Shaping a minibinder against N-acetylglutamate synthase

The target is N-acetylglutamate synthase from Micromonosporaceae, and the sequence used here may be just one domain of it. The site spans several strands, rich in aromatic side chains, and the loops beside them.

Target sequence: MPDISYHGRVFVPVVVAPAVQSTEETPRGRFSQQGDLVRGEYSGGWLRGGSMVGVCDRDGTVEGVYCLAFGNGDMVAGRCRYEPTVLADGRLRIAEHWERFDGSAGVSYIEEVTDDAGATAPSRRGEEH

Starting binder, 63 residues: LKRLILESEGEDVEKLYKELFKELKNSSKFYGGPFGLNWDYAYEVAKEKYKDNPKVTVILEEV

In silico complex, binder last:
């Protein structure tokens, strides 16, 4: 059983060009996991839709395949490897090592988001009552 | 992990980023896979887009 679970986690692309993030809608990736089987569904922003299925090892590395349909009509598919990093606050950042069936390849990064939860104050943790 | 930086002498940097991304939105090459971003491709597009503007510097750096 993997030590890292993707289940219930939501990711967005890592964007480090500050001016861009203020106006552009980005897709979200929503993940589920049953044992070592990981599934992802992608939508929003520039994606009309997409899916991934893969197998997770003990370190949280996922080997998988994916397919995407873009808002501009393009469609791509490929294989990917997810390499996770656990951030200081417990969220995951993933290096996506991808190779499309058209032969292109690269690395991209996604990072978990959790801000929608805590509607008001994020508080809690060891505080109770 | 890499980041793209645009620097400009006297120009509105936010405008430069917006114009660059307007161009990038038309290419599935910018959208990496599965859905992270291909900043190496963005760097190449930005270098070409701003090659004739000496006030603009395009930087891709490791974070």
């Amino acid at each position: 059983m993997p030590d890292i679970s993707y289940h219930g986690r939501v990711f967005v692309p890592v964007v480090v060009a500050p001016a861009v993030q203020s106006t552009e809608e980005t897709p979200r990736g929503r993940f589920s996991q049953q044992g070592d089987l990981v599934r992802g569904e992608y939508s929003g922003g520039w994606l009309r839709g997409g899916s991934m299925v893969g197998v997770c090892d003990r370190d949280g590395t996922v080997e998988g395949v994916y397919c995407l349909a873009f808002g501009n009509g393009d469609m791509v598919a490929g294989r990917c490897r997810y390499e996770p990093t656990v951030l200081a606050d417990g969220r995951l950042r993933i290096a996506e090592h991808w190779e499309r069936f058209d032969g292109s390849a690269g690395v991209s990064y996604i990072e978990e988001v959790t801000d929608d939860a805590g509607a008001t104050a994020p508080s809690r943790r060891g505080e109770e009552h | 992990l890499k980041r793209l930086i645009l620097e400009s002498e006297g120009e509105d940097v936010e405008k430069l980023y917006k114009e660059l991304f307007k161009e990038l939105k038309n290419s599935s090459k910018f959208y990496g896979g599965p859905f992270g971003l291909n900043w190496d491709y963005a760097y190449e597009v930005a270098k070409e887009k701003y090659k004739d503007n000496p006030k603009v510097t395009v930087i891709l750096e490791e974070v």

Nothing here is tested at the bench: every structure and every effect on binding is a model's prediction. Each candidate applies one or more mutations to the best design so far and is compared with it. Mutated positions always belong to the binder.

What does Y to V at position 31 do? Predicted binding is about the same, so the starting design stays. In this binder loop, V still lies against target W46 and F70 and keeps the backbone hydrogen bond to target R100, suggesting that the aromatic ring is dispensable.

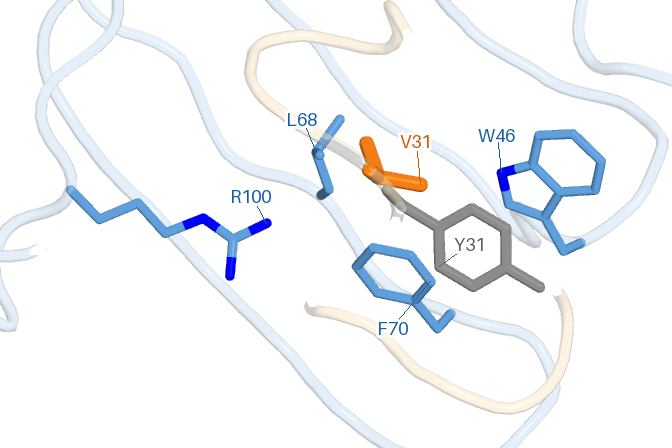
Y to V at position 31 near target W46, F70 and R100, with the old side chain gray, the new one orange and target residues blue. The close-ups each come from a single predicted structure, whose polar contacts are dashed; the text goes by what most predictions agree on, which may be fewer bonds.

How about F to K at position 21 with W to E at position 39? The candidate is an equally good predicted binder and is not adopted. On the first helix, K21 keeps F's contact with target V20 and adds A19 and Q21. On the second, E39 gives up W's packing on target V15 and only grazes V16 and A17. Neither aromatic seems essential.

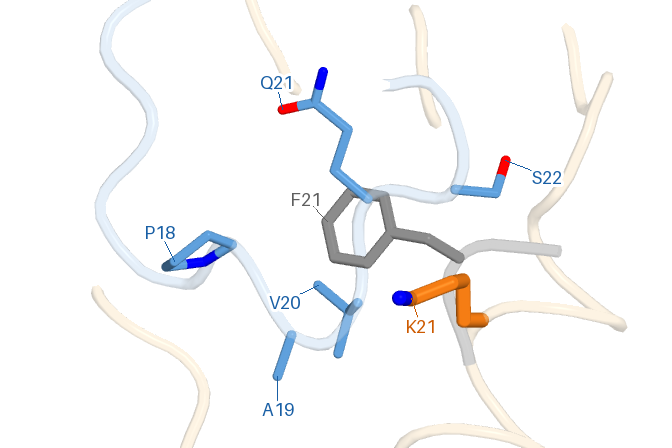
F to K at position 21, beside target A19, V20 and Q21.

Does L to I at position 37 matter? Predicted binding hardly moves, and L stays. This loop residue still meets target P13 but leaves W46, and hydrogen bonds to target D74 and S108 disappear elsewhere, at no evident cost.

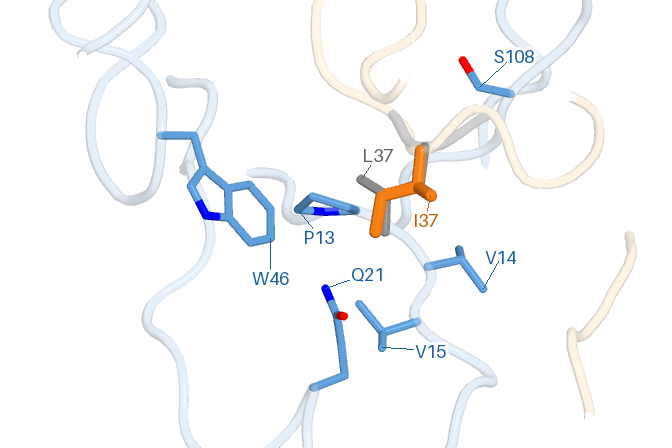
L to I at position 37, with target P13, V15 and W46.

What comes of G to E at position 32, P to F at position 34 and L to E at position 37? This is a poorer predicted binder, with no reliable placement on the target. Beforehand, the binder's G32 backbone bonds to target R100, and its P34 nestles among target Y42, Y66, C80, Y82 and E96. Crowding or added charge could disturb this loop, but the mutations cannot be separated.

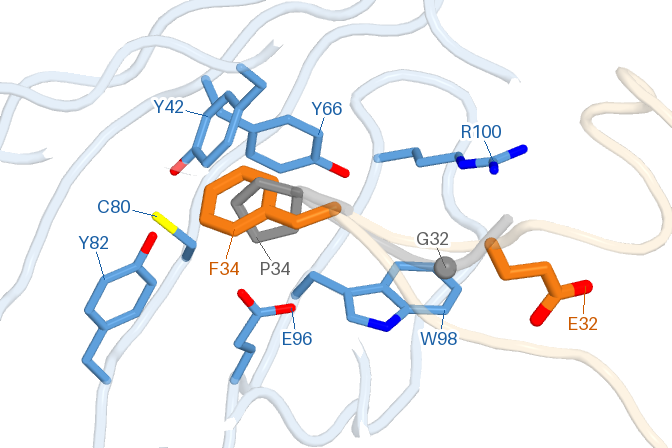
P to F at position 34 and G to E at position 32, with target Y42, Y66, Y82 and R100.

And F to V at position 35 with L to E at position 37? Again the result is a poorer predicted binder, whose position is uncertain. Binder F35 had covered a broad patch including target F11, P27, Y42 and I110. V may fill too little of it, or E may be unwelcome beside the nonpolar target P13 and W46.

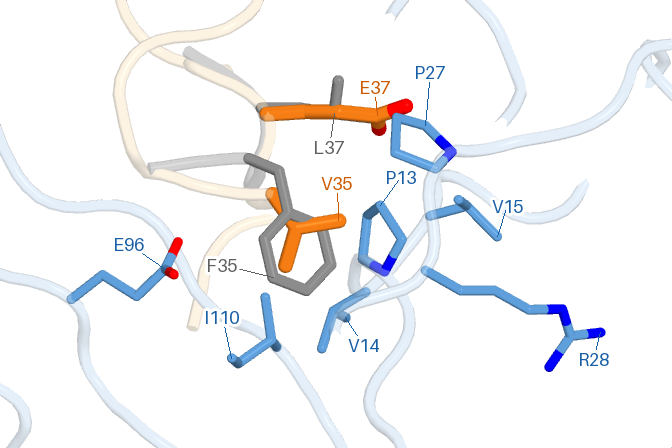
F to V at position 35 and L to E at position 37, with target P13, P27 and I110.

What happens with G to A at position 33 and P to V at position 34? They give a poorer predicted binder that the model cannot dock with confidence. Binder G33 had made a backbone hydrogen bond to target S108. Glycine allows unusual backbone angles and proline restricts them, so even modest replacements may reshape the turn.

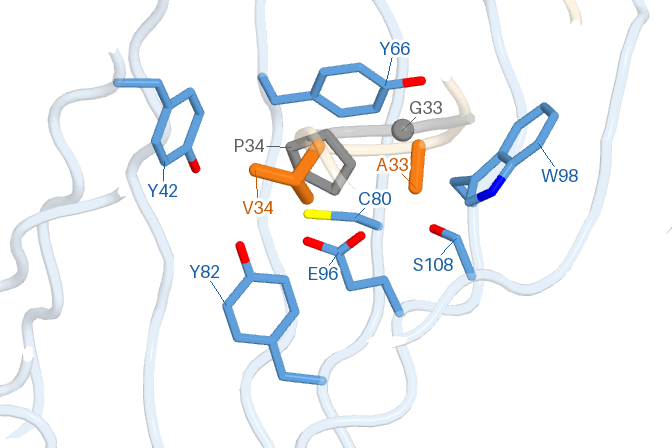
P to V at position 34 and G to A at position 33, with target Y66, Y82 and S108.

How do Y to R at position 31, G to F at position 33 and L to E at position 37 fare? The candidate is a poorer predicted binder, and no dependable complex emerges. Two residues that rested on target W46 become charged, and a ring replaces a glycine. Any of these could be responsible; the starting design still stands.

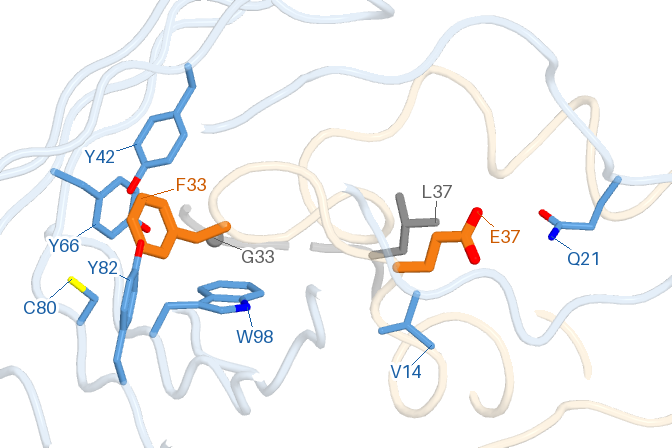
G to F at position 33 and L to E at position 37, with target V14, Y42 and W98.

What about F to I at position 35? It makes a better predicted binder and becomes the best design so far. I keeps target P27, R28, Y42 and I110 while releasing F11, V12, P13 and G29. Binder K25 and Y31 now reach target W46 and P27, respectively. Perhaps the more compact side chain lets the loop seat more comfortably, despite touching less.

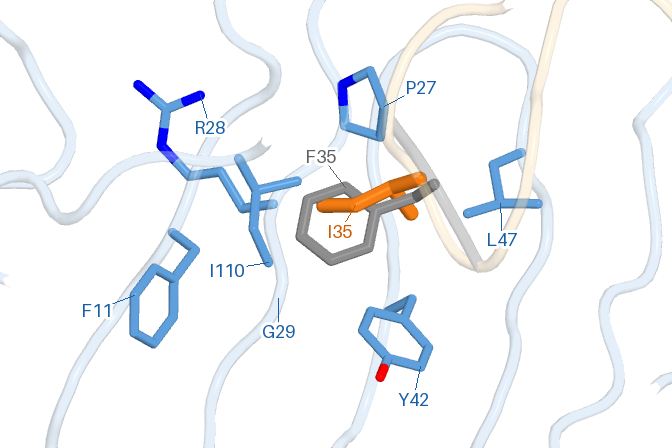
F to I at position 35, among target P27, R28, Y42 and I110.

What follows from L to Q at position 1, Y to H at position 17 and L to Y at position 37? Together they yield a better predicted binder, and all are carried forward. Binder Q1 keeps the same neighbors, while H17 shifts from target A19 and V20 to P18. Where L37 met only target P13, Y also reaches V15 and P27 and hydrogen-bonds to Q21. A ring with a polar tip plausibly suits this mixed surface, though its contribution is not isolated.

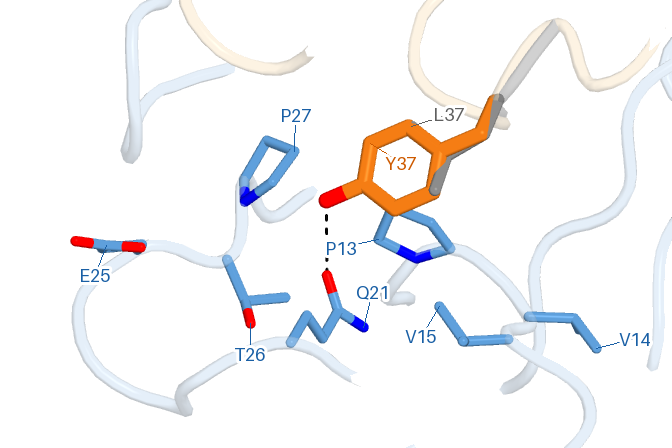
L to Y at position 37, with target P13, V15, Q21 and P27.

How does N to Q at position 26 work with Y to L at position 31? The pair gives a better predicted binder, and both are kept. At the end of the first helix, Q26 merely brushes target W46, where N had packed. L31 retains Y's contacts and adds target L47, which may mean a closer hydrophobic fit. New hydrogen bonds also form to target R93, E25 and W46. Neither mutation can claim the gain alone.

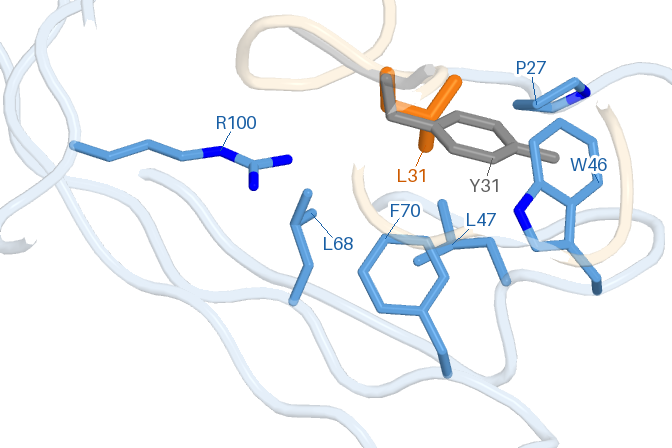
Y to L at position 31, among target P27, W46, L47 and F70.

What if R goes to M at position 3, G to F at position 32 and P to M at position 34? The candidate is a far poorer predicted binder, without a trustworthy binding mode, and is dropped. M cannot make the side-chain hydrogen bond from binder R3 to the target A17 backbone. The other mutations add bulk where the loop bonds to target Y66 and R100, possibly displacing it.

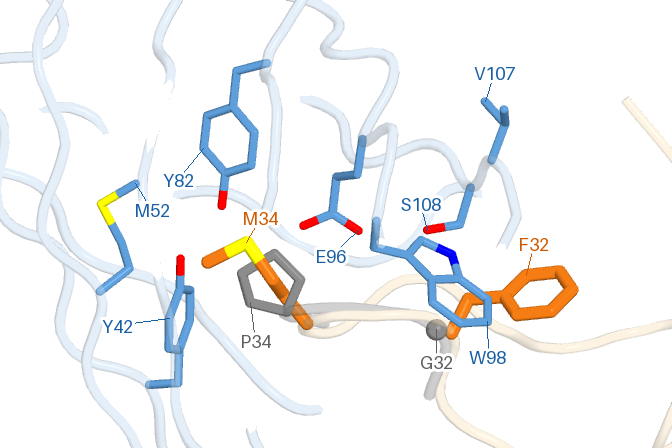
P to M at position 34 and G to F at position 32, with target Y42, Y82, E96 and W98.

What is the effect of K to E at position 2, I to F at position 5 and F to A at position 21? This poorer predicted binder is set aside. The two strand positions keep their partners, target V16 and P18, while A21 trades target V15, A19 and Q21 for V20. Hydrogen bonds to target A17, E25 and Q21 vanish, hinting that this target loop rearranges, though the cause is unresolved.

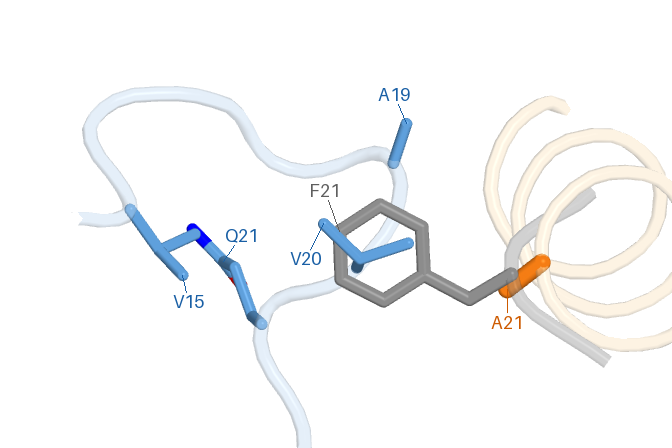
F to A at position 21, with target V15, A19, V20 and Q21.

Where do Q to F at position 1, L to W at position 31 and G to Y at position 36 lead? They produce a far poorer predicted binder, also discarded, that finds no convincing position. Binder G36 had bonded through its backbone to target E96, L31 had fitted against target W46 and F70, and Q1 had bonded to target R93. Large rings may overcrowd one or more of these spots.

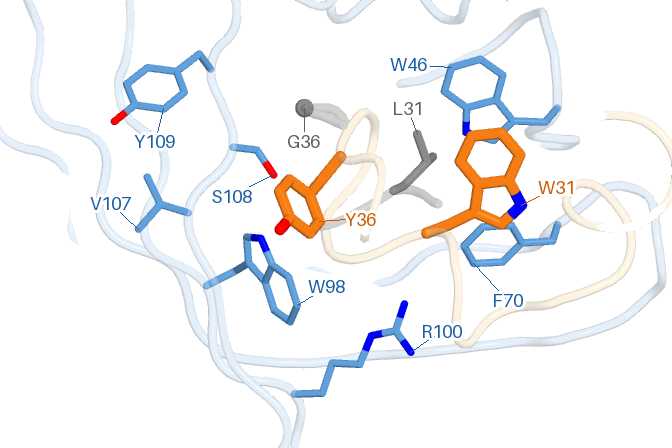
L to W at position 31 and G to Y at position 36, with target W46, F70, W98 and R100.

What does P to L at position 34 do by itself? It is a poorer predicted binder, so P stays. L touches the same target pocket, but the hydrogen bonds from binder G32 to target Y66 and binder Q1 to target R93 are lost. Proline probably supplies a backbone shape as well as packing, consistent with the setbacks involving F, V and M here.

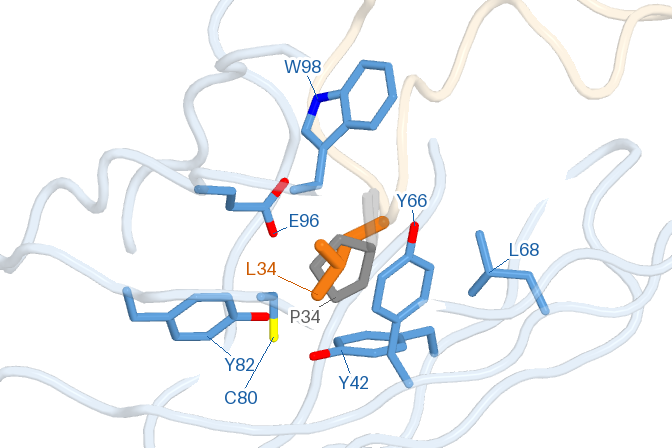
P to L at position 34, among target Y42, Y66, C80, Y82 and E96.

How about F to A at position 21 with K to M at position 25? It is a comparable predicted binder and is not taken up. A21 again meets target V20. M25 loses K's hydrogen bond to the target E25 backbone but keeps W46 and adds V20 and S22, which may compensate. Alanine at 21 is evidently not always costly.

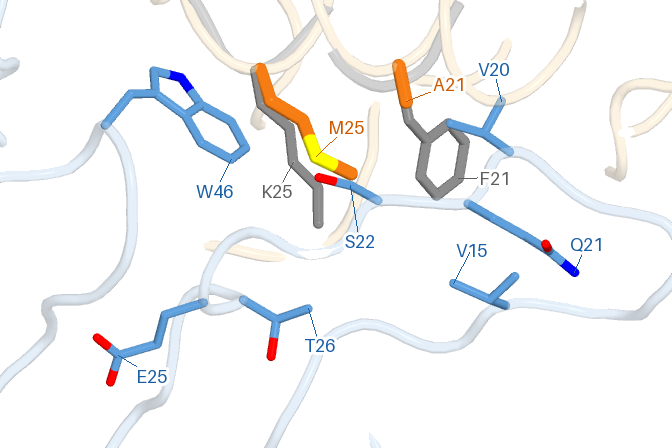
K to M at position 25 and F to A at position 21, with target V20, S22, E25 and W46.

Does F to V at position 21 change things? Predicted binding stays level, and F remains. V touches target S22 in place of V15, A19 and Q21, while binder L4 and L6 pick up target V20. That target loop seems able to settle in several ways.

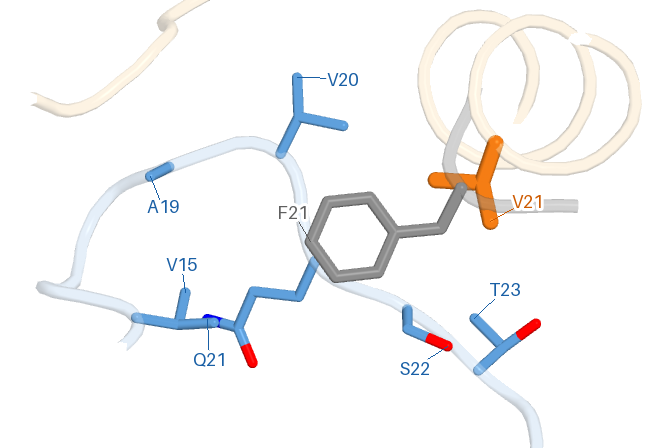
F to V at position 21, with target V15, A19, V20 and S22.

And H to Y at position 17? This reversal is about as good a predicted binder, and H is retained. Both rings lie on target P18 and A19. The earlier joint gain therefore probably owes more to position 37 or 1.

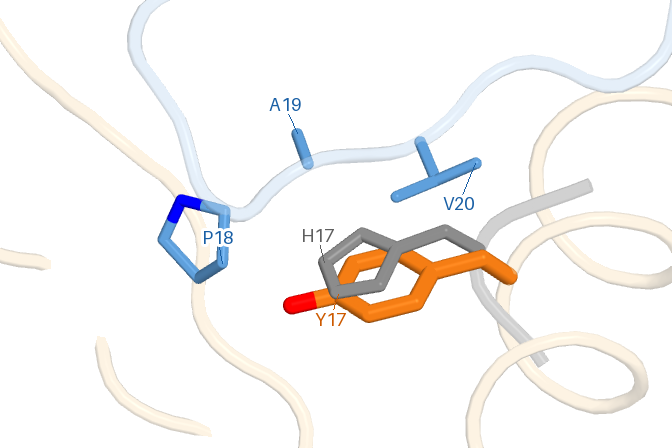
H to Y at position 17, beside target P18, A19 and V20.

The best design overall carries Q1, H17, Q26, L31, I35 and Y37. It is a far better predicted binder than the start, with a confidently modelled interface.

Final binder: QKRLILESEGEDVEKLHKELFKELKQSSKFLGGPIGYNWDYAYEVAKEKYKDNPKVTVILEEV

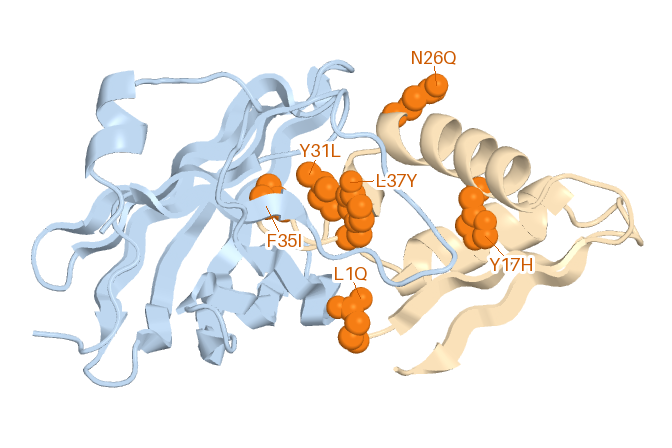
The final complex, with the target pale blue, the binder pale orange and side chains that differ from the start as orange spheres.

The predictions favor an interface carried by the binder loop from 31 to 37. Keep P34 in the pocket of target Y42, Y66 and Y82, and keep glycine at 32, 33 and 36, with backbone bonds from 32 and 36 to target R100 and E96. Position 35 prefers I to F against target P27 and I110. The best combination has hydrophobic L at 31, against target W46 and F70, and Y at 37, spanning target P13 to Q21. Positions 17 and 21 are more forgiving. Avoid replacing the proline, and be wary of bulk at the glycines or E at 37, although those were tried only alongside other mutations.